Researcher: A tryptophan in a helix stands out at this site on a DUF6950 domain-containing protein from Alphaproteobacteria.

The target reads: MTPFDAALAAMEHPWRWGTHDCCASACSAFALLRGVDPMLPLRGCYASANEASELIEAWGGWESMTEILGAMAGLRPCAGGAGAIGLHRGGRSHSLVFGIGAGLWAGKSLRGMEVVKTVERAWI

The starting minibinder reads: QLEGLSPEELLELARRNGGLVVTDDGELVEVPPLKKAVKQRIPLRLRPNATNVSVEVNGKPYDDFEQREGAVIVRLEPSPEPRVVVIRQ

The two are predicted to dock like this:
């Protein structure tokens, strides 16, 4: 299974907070490829945008939460690349995205899988 | 081997193991400082169908949890300090 195939498989489901959102889907792609799910502590623990926002705040914000989730899953910071998890900033919002190779990152949005080219931080 | 350790020792053990320690008699998870009450999902790795699950937070019995298939969902209050959660089966 290639990183692109993992992204397609994880991100083709309809959007649903807590199970098939940006964080859950990127981590599902990662789990399909590497057998570890960094979102495991949070899956099923929120069901709306407001609850997701409250949870992110409770964990100290996007950067703090993603660092903690990565550490809990045994991941290491990296520069990026295929098969990595990335923290992407799009305007005033963040998302988690999955490295599909060639400097590209797949992210789950309300419209489906989207591709971005930048991340602020990455783990593998 | 979670017995006989202080909460501080349990936190250090958790940090060395990436926030999770799995032993024959329990599972230990480090919880980071939290600014709001949250639910946290903790998988039951030793016995996923366990029937006699207990939870401790920083060495004290804790009852604000529910067991789902293969997991324990613990509702944690905010804290400025990290905590350790121990699940025994």

How do they meet?

Modeller: That tryptophan is target W59, and binder P32 and L34 rest against it. Binder K35 and K36 reach the neighbouring A58, while binder strand 3 runs past target L40, P41 and C45. All structures and binding outcomes here are computed, not measured. Each mutant is built on, and compared with, the best binder so far, the reference.

Researcher: What about K35A/N52I? Both are in loops. K35 contacts target A58 and hydrogen-bonds to it, backbone to backbone, while N52 has no lasting contact.

Modeller: The modelled interaction gets weaker, and the binder has no reliable placement. Alanine can still make backbone bonds, so the lysine side chain may matter, but N52I could also be responsible.

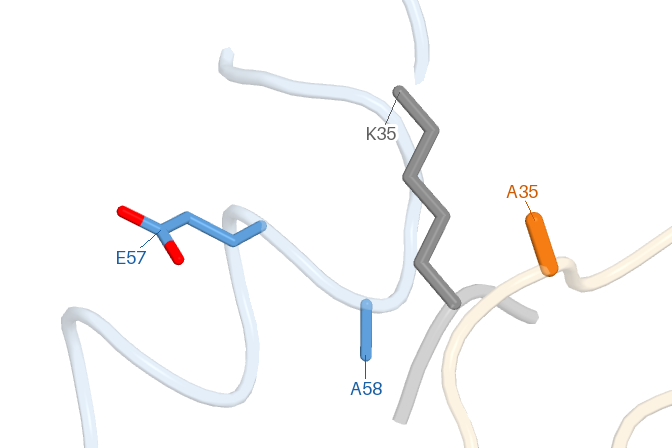
K35A near target E57 and A58, with the old side chain gray, the new one orange and target residues blue. The close-ups each come from a single predicted structure, whose polar contacts are dashed; the text follows the consensus of the predictions, so the two can differ.

Researcher: And P43A, in strand 3, where the proline lies against target L40?

Modeller: It is expected to be a weaker binder. Its position becomes uncertain, perhaps because proline's ring both supplies contact and restrains the backbone.

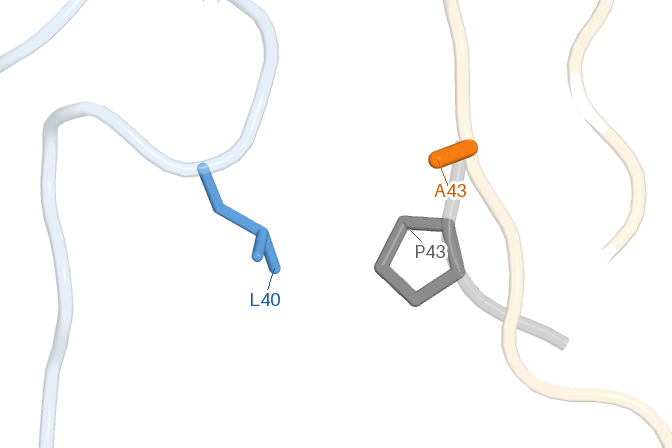
P43A overlaid on the earlier pose, near target L40.

Researcher: Q40, on that strand, only grazes target P41, C45, W59 and M72. What does Q40A do?

Modeller: The modelled interface deteriorates, with no dependable arrangement. Even a lightly touching side chain may fill space that alanine leaves empty.

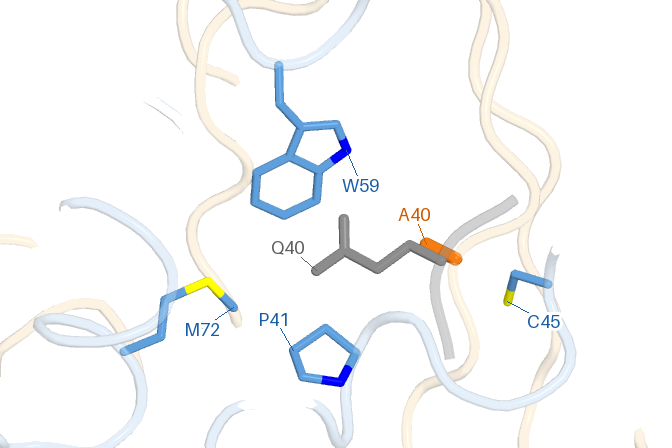
Q40A overlaid on the earlier pose, near target P41, C45, W59 and M72.

Researcher: G18F/R41M? Loop residue G18 brushes target A71 and M72. R41, in strand 3, contacts target P41 and shares a backbone hydrogen bond with it.

Modeller: This pair is expected to bind more weakly. No clear docking emerges, and the two mutations' effects cannot be separated.

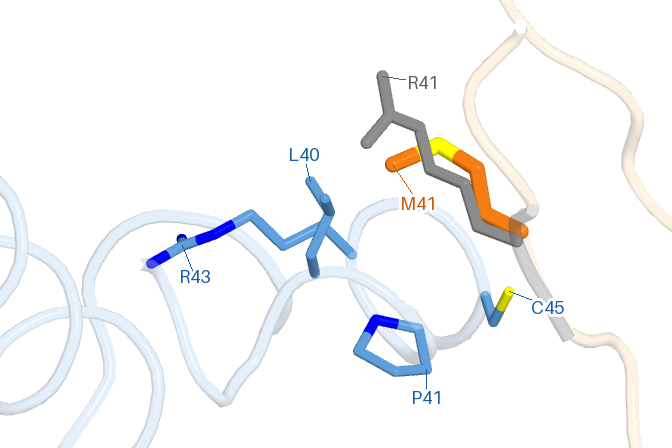
R41M beside target L40, P41, R43 and C45.

Researcher: L34G/R41Q changes the loop leucine on target W59 and that same arginine on target P41.

Modeller: The modelled interaction weakens, leaving the placement unresolved. Glycine removes a hydrophobic contact and loosens the loop, a plausible cause, though R41Q may contribute.

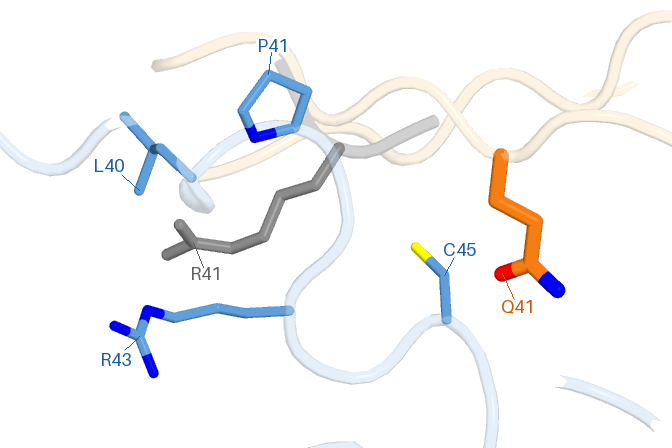
R41Q overlaid on the earlier pose, near target L40, P41, R43 and C45.

Researcher: How about V38P/R68A? V38, in strand 3, skims target A58 and W59, and R68, in strand 5, skims target G44.

Modeller: The modelled interface deteriorates, and no trustworthy pose remains. Proline lacks the amide hydrogen used in strand pairing and might disturb the fold, but it is not tested alone.

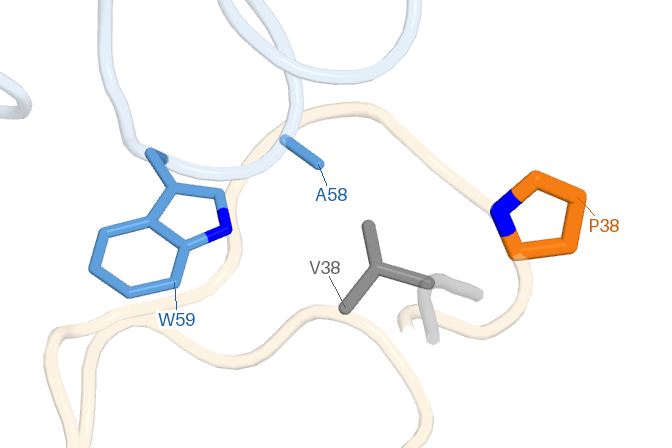
V38P overlaid on the earlier pose, near target A58 and W59.

Researcher: P32S replaces the loop proline nestled against target W59 and I68.

Modeller: A weaker binder is expected, with no settled position. Small, polar serine probably covers that hydrophobic patch poorly.

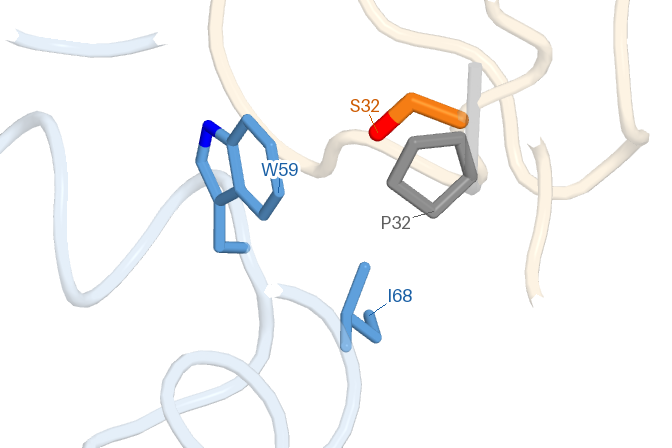
P32S overlaid on the earlier pose, near target W59 and I68.

Researcher: What of E30M/R41M? E30, in strand 2, hardly reaches target M72, and R41 has its contact and backbone bond with target P41.

Modeller: The modelled interaction gets much stronger, making this the reference. The binder shifts: M30 lies against target M72, and M41 against target C45. Binder L20 gains target L40, L34 gains A58 and P43 gains G44, while binder K39 leaves C45. Methionine plausibly suits the greasy M72 better than charged glutamate does, though neither mutation is isolated.

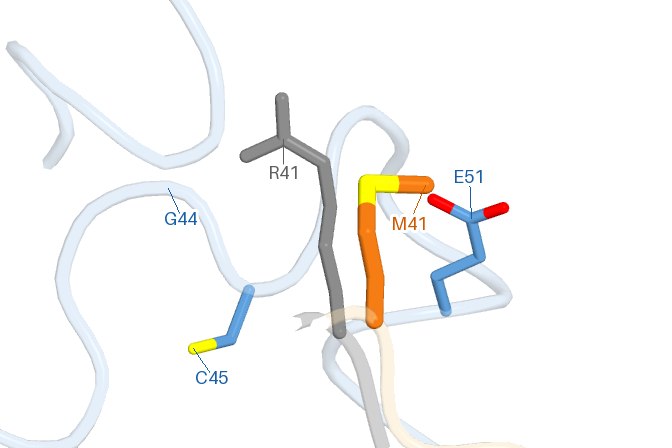
R41M near target G44, C45 and E51, with the old binder overlaid on the new pose.

Researcher: M41R/D63R restores the arginine where M41 touches target C45, and changes a loop aspartate with no stable target contact.

Modeller: The modelled interface improves, and both mutations enter the reference. R41 keeps target C45 and adds a salt bridge to target E51, while R63 stays clear of the target. The bridge is a likely reason, although D63R could help through overall charge.

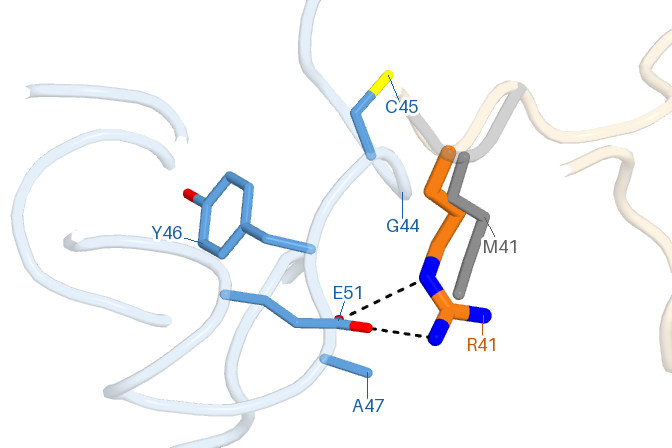
M41R among target G44, C45, Y46, A47 and E51.

Researcher: Q40 now lightly touches target L42, C45, L55 and W59. What happens with Q40N?

Modeller: It is expected to be a much weaker binder. Asparagine, one carbon shorter, holds no consistent contact. As with alanine, reach seems to be lacking.

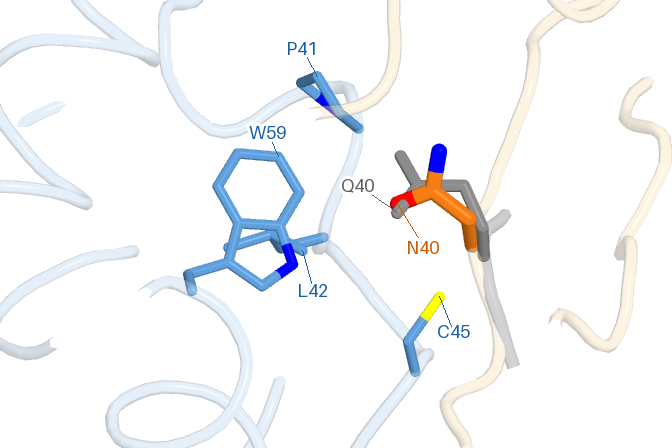
Q40N near target P41, L42, C45 and W59, with the old binder overlaid on the new pose.

Researcher: And K35R? The lysine has its backbone bond to target A58 and now leans on target G60.

Modeller: Despite the conserved charge, the modelled interaction gets far weaker. The backbone bond survives but the G60 contact goes, suggesting that lysine's shape matters here.

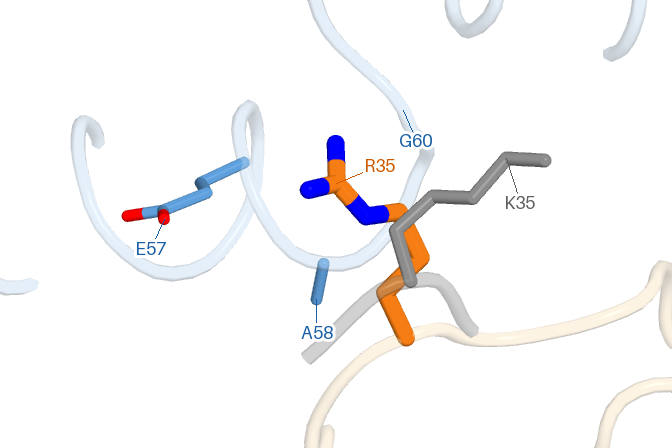
K35R beside target E57, A58 and G60.

Researcher: Q40Y puts a ring where glutamine grazes target L42, C45, L55 and W59.

Modeller: This mutant is expected to be a stronger binder and becomes the reference. Y40 settles against target L55. Its large aromatic ring probably fills a hydrophobic space that the smaller residues cannot.

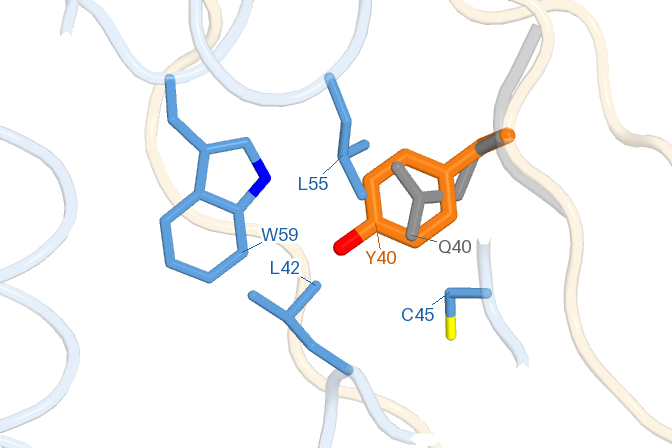
Q40Y among target L42, C45, L55 and W59.

Researcher: What about L34H/Y40H, with L34 resting on target A58 and Y40 on target L55?

Modeller: The modelled interface deteriorates sharply. H34 contacts and hydrogen-bonds to target W59, but H40 only brushes target L42, C45 and L55. Binder V29 gains target P41, P32 trades target I68 for L42 and M72, and P43 loses target C45. The new bond apparently cannot offset the disturbed hydrophobic packing, though either histidine could be responsible.

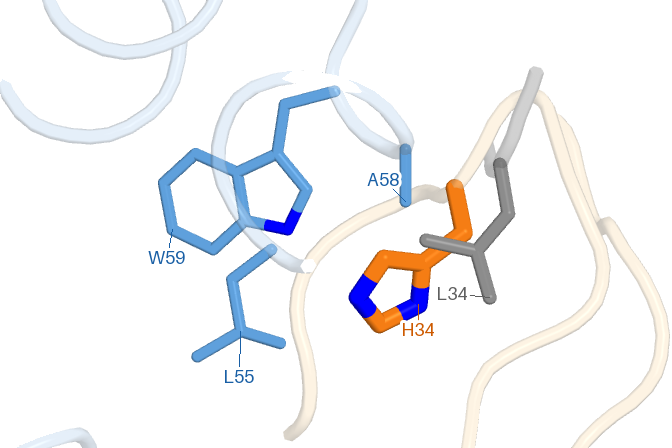
L34H near target L55, A58 and W59.

Researcher: K35A/K36N removes two loop lysines. K35 bonds to target A58's backbone and touches G60. K36 contacts target E57 and A58, forming a salt bridge with E57.

Modeller: A far weaker binder is expected. A35 retains only the backbone bond, and N36 hydrogen-bonds to target E57's backbone. Losing the salt bridge and the G60 contact probably costs more than that bond returns.

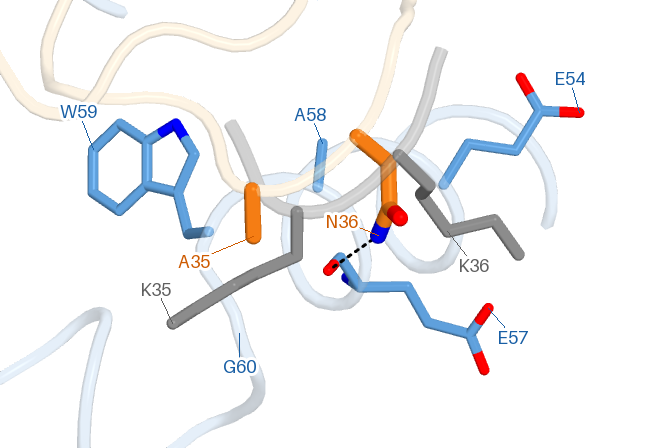
K35A/K36N beside target E54, E57, A58, W59 and G60.

Researcher: L20F/R45F? L20, in strand 1, meets target L40, and loop residue R45 hydrogen-bonds to the backbone of target R43.

Modeller: The modelled interaction weakens greatly. F20 has no persistent contact, F45 takes over target L40, and binder P43 loses target C45. Phenylalanine cannot replace arginine's hydrogen bond, which may be part of the cost.

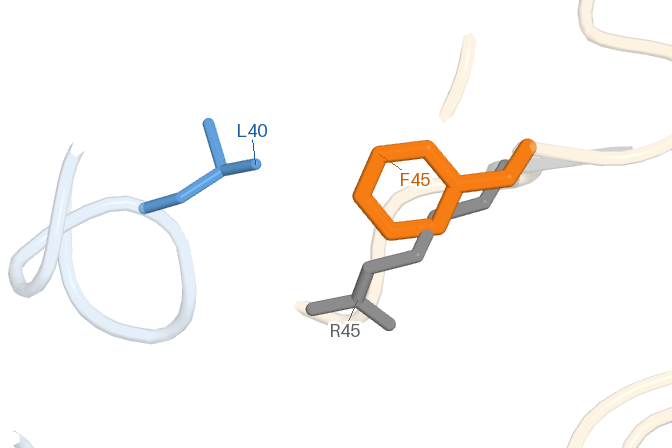
R45F near target L40, with the old binder overlaid on the new pose.

Researcher: How does P43R fare, with the proline now against target G44 and C45?

Modeller: The modelled interface deteriorates. Binder R43 touches target G44 and forms a backbone bond with it, but loses C45. Binder V38 gains target L55, Y40 gains C45 and R41 gains Y46. These contacts do not explain the decline; lost proline rigidity might.

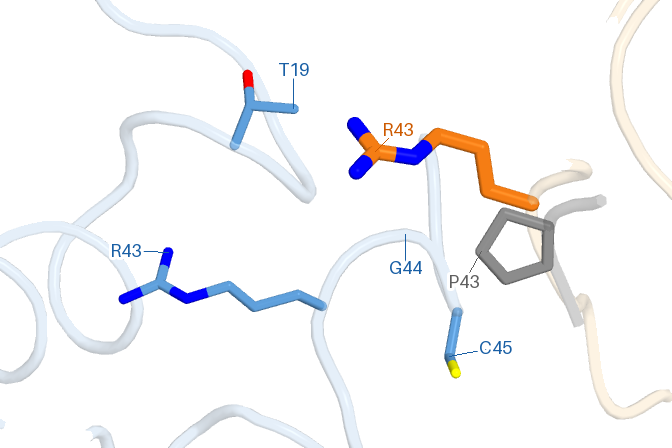
P43R near target T19, R43, G44 and C45.

Researcher: And P43F, at that same contact with target G44 and C45?

Modeller: It is expected to be a much weaker binder, and cannot be placed reliably. With alanine and arginine also falling short, proline's compact, rigid ring seems to matter more than hydrophobicity.

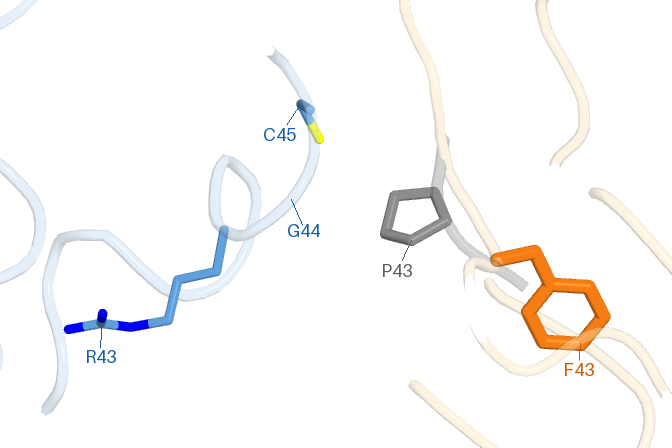
P43F overlaid on the earlier pose, near target R43, G44 and C45.

Researcher: Which design comes out best?

Modeller: The one carrying E30M/Q40Y/D63R. Its predicted interface is confident and far better than the starting one.

Its sequence is: QLEGLSPEELLELARRNGGLVVTDDGELVMVPPLKKAVKYRIPLRLRPNATNVSVEVNGKPYRDFEQREGAVIVRLEPSPEPRVVVIRQ

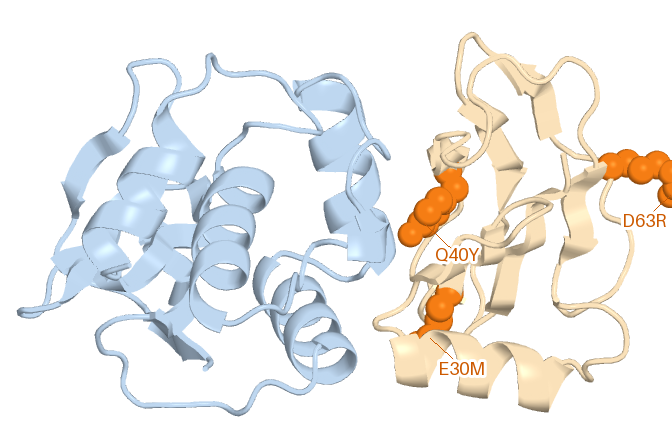
The final complex, target pale blue and binder pale orange, with side chains that differ from the start as orange spheres.

Researcher: So what does this target want?

Modeller: The predictions favor hydrophobic cover from binder P32 on target W59 and I68, a large aromatic at binder 40 on target L55, and proline at binder 43 against target G44 and C45. Less certainly, since they change only in pairs, they favor binder M30 on target M72, L20 on L40 and L34 on A58.

Around that core, they favor lysine at binder 35, against target G60 and backbone-bonded to A58. The preferred design also has salt bridges from binder K36 to target E57 and binder R41 to target E51, plus binder R45's bond to target R43's backbone. They disfavor shortening position 40, replacing either proline, swapping K35 even for arginine, and trading packing or a salt bridge for a single hydrogen bond.